Scientist: How does a small helical protein grip a surface where hydrophobic side chains and exposed backbone lie among charges of both signs? That is the problem at this site on an MPN domain-containing protein from Thermoplasmata.

The target is: MCLKINKKVPKRERPKPGGSVRAIRKDALRLMLESSRGSLPNEFGGILRAYDGIITEVMVLPGTEQGARAALFRFSNLPSDRSVVGTVHSHPSGNYWPSGADLELFDRFGSIHLICGHPFTIDSWQAYDGRGRPRRIEVIP

The starting binder is: QTVDELERELRREVRKRGNNRQLERQLRQFRETYKEMGGKENEKELKQYAKLLIKIAKRFRERRQ

Co-folded model of the target and the binder:
């Protein structure tokens, strides 16, 4: 009489929400850039979601005449689940450097933040950590 | 133009040339926002949101490089 070992086949793991952000999907980045253009003359603002450290989704927020940061603070129903990693917004002027108000937002919310600027091409953006320090993240297909 | 009419227009733009995961996410997110904020006090903001998303959908389709 042999004892049978019941060994289950490993299940393919689902993408895990969040993680230390290392990359962004090109289509998500393109959406951010087109959203930035489409929001002119107003700033674009959005919420970033990531899985396995890859930003795959942007939640485009309604703009306000007071700018993207005001929109982020105004909506009390902003998502806060584990996939939410940070924010994106645009500077129509083309300056990708965070303002004092941007730094306050970054400190309050999320671990990765993108700023898109004119001319809103695939190279017209910069990522920052929650302390406003530049971060390099990879663009993947 | 009502929020419902704008939602239908957004759906048409999102689905105009087949499935696009980023645009479908925007439609889904709008619908969730509409469920949470539906009411006369938020009508102006919901219309502005829908109009923005329609514009973004049109641009995203046009600049498919």
């Amino acid at each position: 009489m042999c004892l049978k070992i019941n060994k289950k086949v490993p299940k393919r793991e689902r993408p895990k929400p969040g993680g230390s952000v290392r990359a962004i999907r090109k289509d998500a980045l393109r959406l951010m850039l087109e959203s930035s253009r489409g929001s002119l003359p107003n700033e674009f603002g959005g919420i970033l979601r990531a899985y396995d450290g890859i930003i795959t989704e942007v939640m485009v927020l309604p703009g306000t005449e007071q700018g993207a940061r005001a929109a982020l603070f105004r909506f009390s129903n902003l998502p806060s689940d584990r996939s939410v990693v940070g924010t994106v917004h645009s500077h129509p002027s083309g300056n990708y450097w965070p303002s004092g108000a941007d730094l306050e937002l970054f400190d309050r919310f999320g671990s990765i933040h993108l700023i898109c600027g004119h001319p809103f091409t695939i190279d017209s953006w910069q990522a920052y950590d929650g302390r406003g320090r530049p971060r390099r993240i990879e663009v993947i297909p | 133009q009502t929020v419902d009419e704008l939602e239908r227009e957004l759906r048409r733009e999102v689905r105009k040339r087949g499935n696009n995961r980023q645009l479908e996410r925007q439609l889904r997110q709008f619908r969730e926002t509409y469920k949470e904020m539906g009411g006369k006090e938020n009508e102006k903001e919901l219309k502005q949101y829908a109009k923005l998303l329609i514009k973004i959908a049109k641009r995203f389709r046009e600049r498919r490089q």

Colleague: Every structure and outcome here is a prediction, with no binding measurement behind it. The binder's second helix lies along the target's strand from Thr56 to Val60, and its third reaches the target's helix from Asp27 to Ser39. Each round mutates the parent, meaning the best binder so far.

Scientist: What does Gln29Phe/Arg64Met do?

Colleague: It ranks better and becomes the parent. In the binder's second helix, Gln29 touches only the target's Met59, whereas Phe29 also reaches Leu61 and Phe75. An aromatic ring plausibly suits this hydrophobic patch better than an amide. Binder position 64 only grazes the target's Arg30 either way, so Phe29 is the likelier contributor, though neither mutation is tested alone.

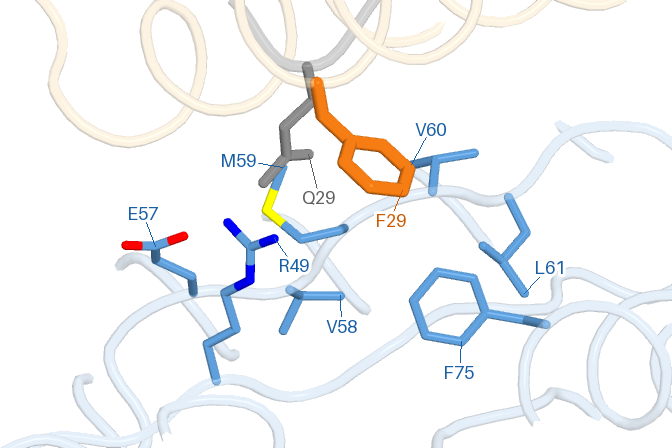
Gln29Phe near the target's Met59, Leu61 and Phe75, with the old side chain gray, the new one orange and target residues blue. Only one of the repeated predictions is pictured each time, with dashes for its possible hydrogen bonds; only those that persist from model to model count as bonds in the text.

Scientist: And Gln22Leu/Lys55Arg on top of that?

Colleague: The pair is predicted to improve binding and is carried forward. Early in the second helix, Leu22 gives up glutamine's hydrogen bonds to the target's Asp27 and Thr56 backbone, and rests against Asp27, Leu31 and Glu57. Nonpolar contact may be worth more here than those bonds. Arg55, in the third helix, keeps lysine's hydrogen bond to the target's Gly38 backbone. The binder's Phe29 also gains the target's Leu78 and Pro79, so the benefit may be spread out.

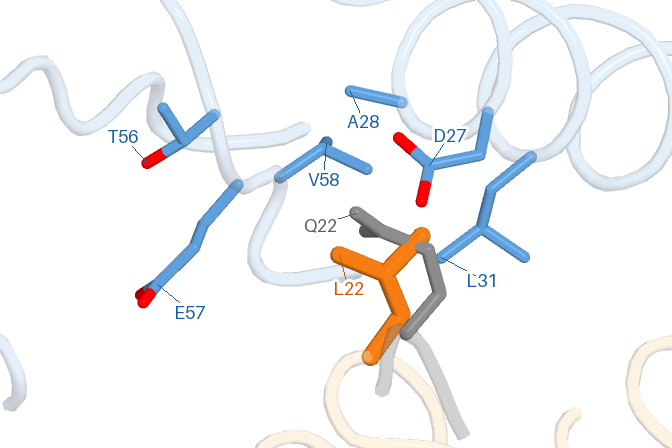
Gln22Leu beside the target's Asp27, Leu31, Thr56 and Glu57.

Scientist: What about Gln26Asn/Thr33Ile/Arg63Ser?

Colleague: This ranks higher, giving a new parent. In the second helix, the parent's Gln26 hydrogen-bonds to the backbone of the target's Val60, while the shorter Asn26 bonds to both Val58 and Val60, suggesting a closer match to the strand. Ile33 adds the target's Pro62 to threonine's contact with Leu78. Near the binder's end, Ser63 loses a salt bridge to the target's Glu34 and a hydrogen bond to Arg30, but removes a positive charge near Arg37. Their separate contributions are unknown.

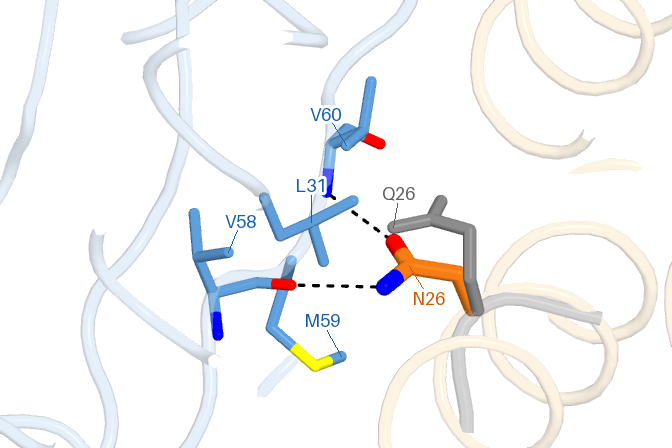
Gln26Asn next to the target's Val58, Met59 and Val60.

Scientist: How does Lys47Gln/Phe60Tyr fare?

Colleague: It ranks about the same, so the parent stays. Both sit in the third helix, where position 47 has no lasting target contact. Tyr60 keeps phenylalanine's packing against the target's Arg30 and Leu31 and adds a hydrogen bond to the Asp27 backbone. That bond may merely repay the cost of taking a hydroxyl away from water.

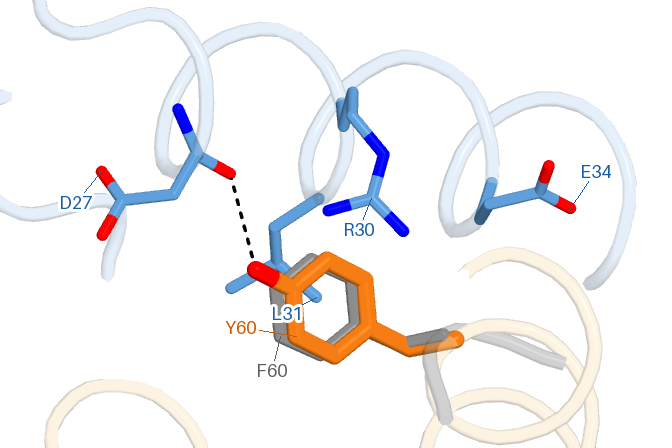
Phe60Tyr with the target's Asp27, Arg30, Leu31 and Glu34.

Scientist: And Gly18Asp/Glu36Ala/Phe60Tyr?

Colleague: The ranking is essentially unchanged, and so is the parent. The binder's loop position 18 stays off the interface, and Tyr60 makes the same extra bond. In the second helix, Ala36 loses most of glutamate's contact with the target's Leu78, which suggests that contact matters little.

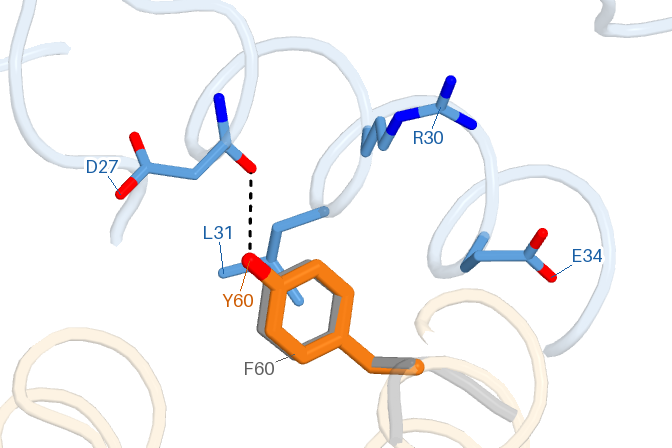
Phe60Tyr alongside the target's Asp27, Arg30 and Leu31.

Scientist: What of Ala57Thr/Phe60Tyr?

Colleague: It is predicted to be harmless, but no improvement on the parent. Position 57, in the third helix, holds no steady target contact with either side chain, and Tyr60 again reaches the target's Asp27 backbone without evident gain.

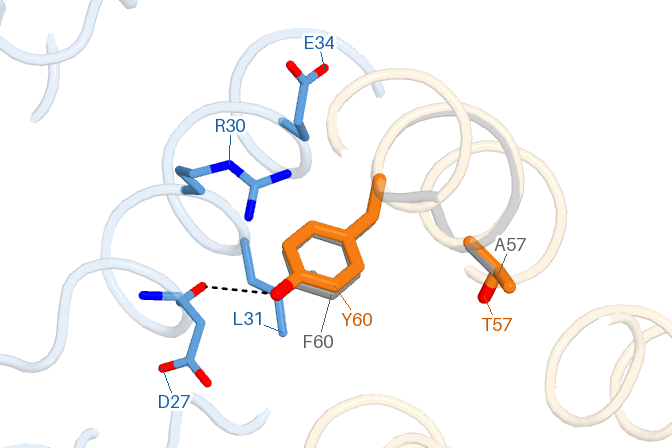
Ala57Thr/Phe60Tyr, shown with the target's Asp27, Arg30, Leu31 and Glu34.

Scientist: And Lys40Pro/Phe60Tyr?

Colleague: That ranks far worse and is dropped. Binder position 40, in the loop between the second and third helices, has no stable target contact before or after. Yet the binder's Leu22 and Arg25 lose their packing against the target's Glu57, Asn26 loses its bond to Val58, and Tyr60 makes no bond to Asp27. Since Tyr60 is tolerated in other rounds, proline is the suspect: its constrained backbone may bend the loop and shift the helices.

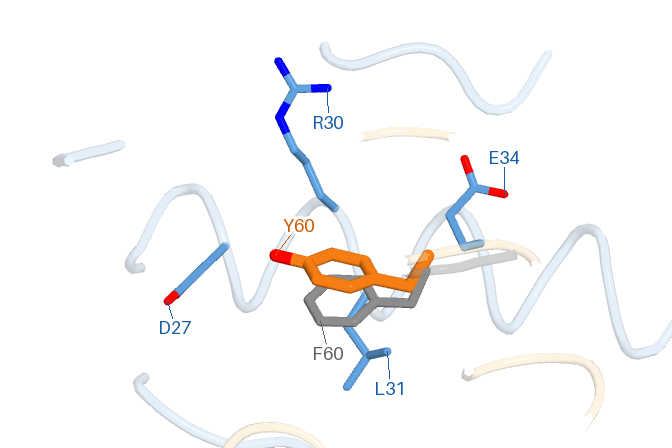
Phe60Tyr near the target's Asp27, Arg30 and Leu31.

Scientist: What happens with Asn26Trp/Leu53Ile?

Colleague: It is predicted to bind far worse, and the parent stands. Trp26 gains contact with the target's Leu31 and keeps a bond to the Val58 backbone, but loses the one to Val60. The binder's Phe29 also comes away from that valine, so the bulky indole may crowd the strand. Ile53, in the third helix, still touches the target's Val60 as leucine does, although its different branching could contribute.

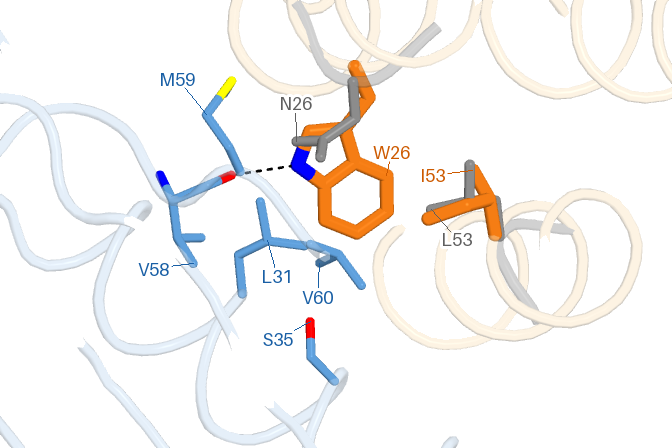
Asn26Trp/Leu53Ile around the target's Leu31, Val58 and Val60.

Scientist: How about Leu23His/Arg25Tyr/Glu45Arg?

Colleague: These rank far lower and are discarded. In the binder's second helix, Tyr25 lies against the target's Arg49 and Glu57, but loses arginine's salt bridge to Glu57 and its contact with Met59. In the third helix, Arg45 replaces a salt bridge to the target's Arg74 with like charges side by side. Binder position 23 only brushes the target's Leu31 either way. Spoiling both charge pairs is a plausible cause.

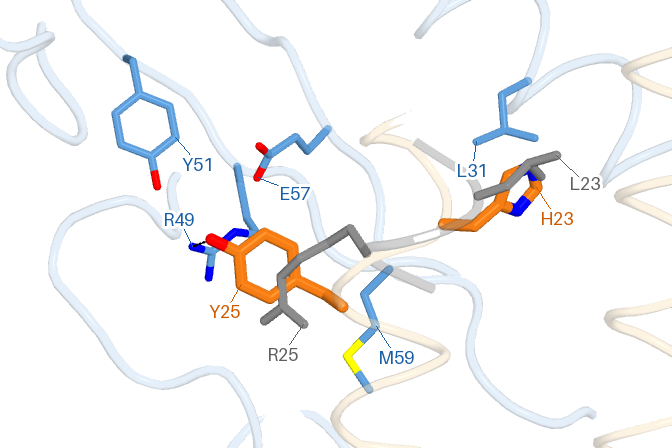
Leu23His/Arg25Tyr with the target's Leu31, Arg49, Glu57 and Met59.

Scientist: What does Glu36Arg/Tyr49Arg give?

Colleague: It ranks worse, so neither is kept. In the binder's third helix, Arg49 preserves tyrosine's hydrogen bond to the target's Val60 backbone and its contact with Pro62, but loses Leu61. Arg36 largely leaves the target's Leu78, and the binder's Phe29 and Ile33 shed contacts too. Alanine at 36 is tolerated with a similar loss, so the missing ring seems the likelier cause, though the new charges may matter.

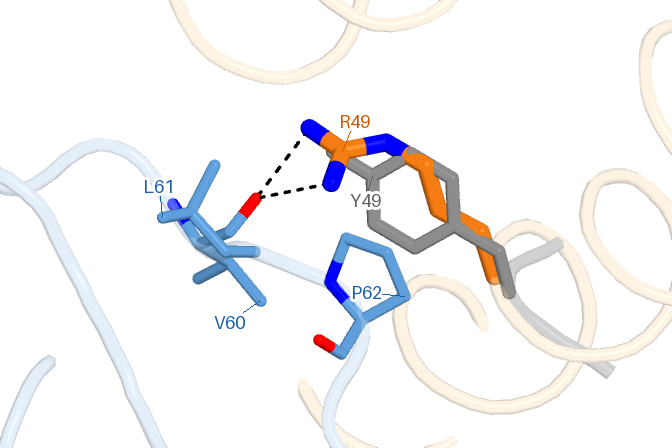
Tyr49Arg by the target's Val60, Leu61 and Pro62.

Scientist: And Phe29His/Phe60Leu?

Colleague: They are predicted to impair binding, and the parent remains. Phe29 spans the target's Met59, Val60, Leu61 and Pro79, but His29 retains only Met59. Like the original glutamine, this more polar side chain appears ill-suited to the patch. Leu60 keeps the target's Arg30 and Leu31 and adds Glu34, so the contacts point mainly to position 29.

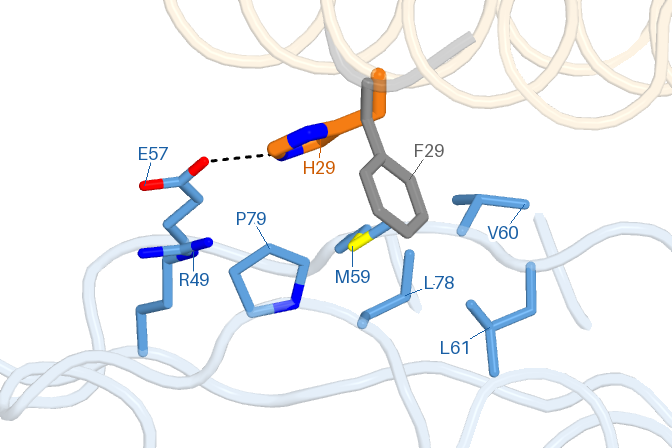
Phe29His near the target's Met59, Val60, Leu61 and Pro79.

Scientist: What about Glu9Lys/Phe60Tyr?

Colleague: It ranks level with the parent, which stays. The charge reversal is in the first helix, with no persistent target contact. Tyr60 bonds to the target's Asp27 backbone, again with no apparent benefit.

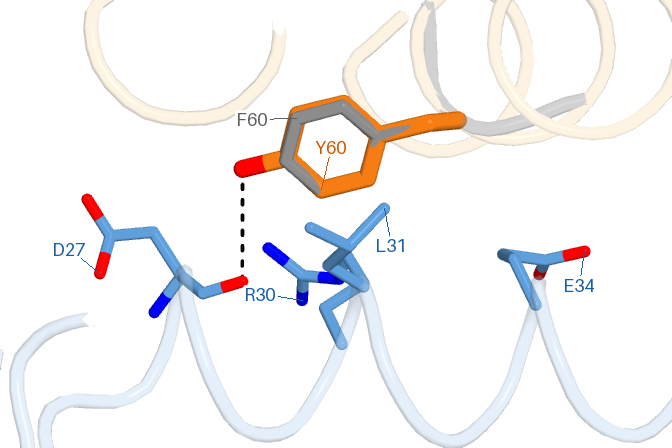
Phe60Tyr among the target's Asp27, Arg30, Leu31 and Glu34.

Scientist: And Arg8Ala/Asn19Asp/Lys47Gln?

Colleague: The predicted effect is neutral, so nothing is carried forward. These lie in the first helix, the following loop and the third helix. None engages the target steadily before or after, which probably explains why the charge changes pass unnoticed.

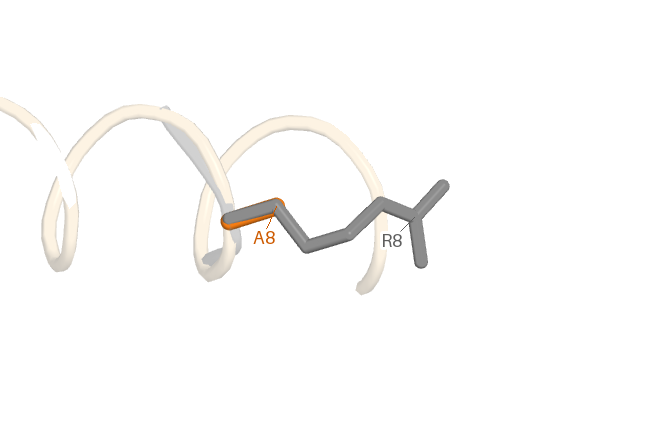
Arg8Ala, with no target residue close enough to be drawn.

Scientist: How does Gly18Asp/Gly38Pro/Glu45Met do?

Colleague: It ranks much like the parent and does not replace it. The binder's loop positions 18 and 38 stay clear of the target, so proline is not damaging at every loop position. Met45 trades the salt bridge with the target's Arg74 for contact with Pro62. That bridge therefore looks replaceable, and the earlier penalty may owe more to repulsion or to losing the binder's Arg25.

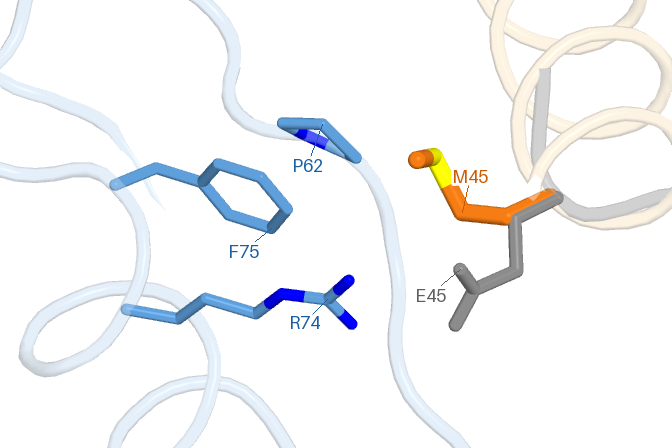
Glu45Met beside the target's Pro62, Arg74 and Phe75.

Scientist: What comes of Leu22Val/Glu36Trp/Tyr49Arg?

Colleague: It is predicted to be very harmful and is set aside. The shorter Val22 keeps the target's Leu31 but no longer reaches Asp27 or Glu57. The binder's Arg49 again loses the target's Leu61, and Phe29 loses both Val60 and Leu61. Trp36 adds the target's Phe75 to its Leu78 contact, without rescuing the design. Thinner packing at both ends of the strand may explain the fall.

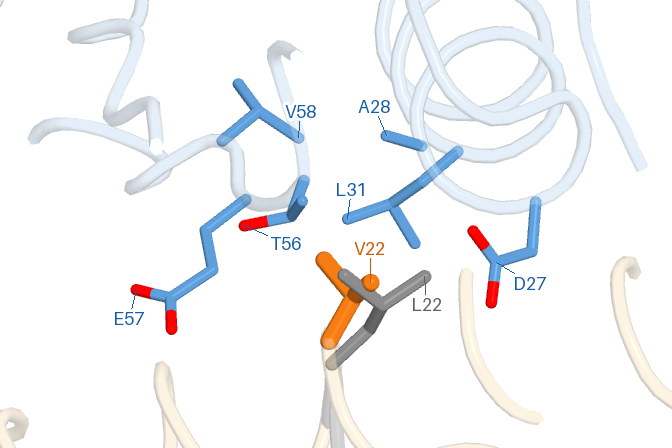
Leu22Val with the target's Asp27, Leu31 and Glu57.

Scientist: And Tyr49Glu/Leu53Val/Ile56Tyr?

Colleague: This ranks far worse and is not kept. No reliable bound arrangement emerges, so the new contacts are unknown. In the parent, these third-helix residues all meet the target's Val60, with Tyr49 also against Leu61 and Pro62, and Ile56 against Ser35. Adding a charge, shortening one side chain and enlarging another probably disrupts that cluster.

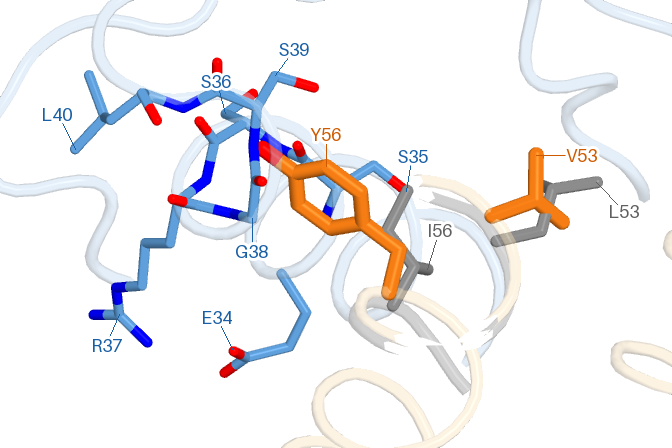
Leu53Val/Ile56Tyr laid onto the parent's pose, near the target's Glu34, Ser35, Gly38 and Ser39.

Scientist: Which design is best overall?

Colleague: The one from the third round, combining Gln22Leu/Gln26Asn/Gln29Phe/Thr33Ile/Lys55Arg/Arg63Ser/Arg64Met. It ranks far better than the start, and its interface is predicted with confidence.

Its sequence is: QTVDELERELRREVRKRGNNRLLERNLRFFREIYKEMGGKENEKELKQYAKLLIRIAKRFRESMQ

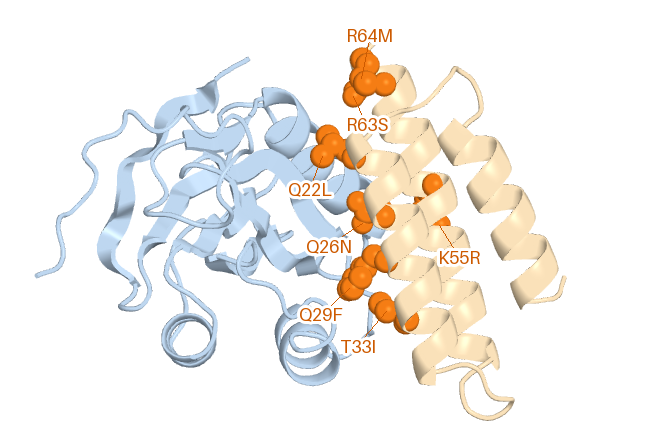
The whole final complex, with the target pale blue, the binder pale orange and the side chains that differ from the start as orange spheres.

Scientist: So what does this target want from a binder?

Colleague: The predictions favor hydrophobic cover around the target's Met59 to Pro62, with hydrogen bonds to the backbone of Val58 and Val60. On the binder, that means a compact amide at 26, phenylalanine at 29, tyrosine at 49, and aliphatic side chains like Leu22, Ile33, Leu53 and Ile56. They also favor the binder's Arg25 opposite the target's Glu57, while position 60 accepts phenylalanine or tyrosine.

They argue against bulk at binder position 26, polar replacements at 29, a shorter side chain at 22, charge at 49, positive charge facing the target's Arg74, and proline at binder position 40. Because the mutations come in groups, each of these preferences remains an inference.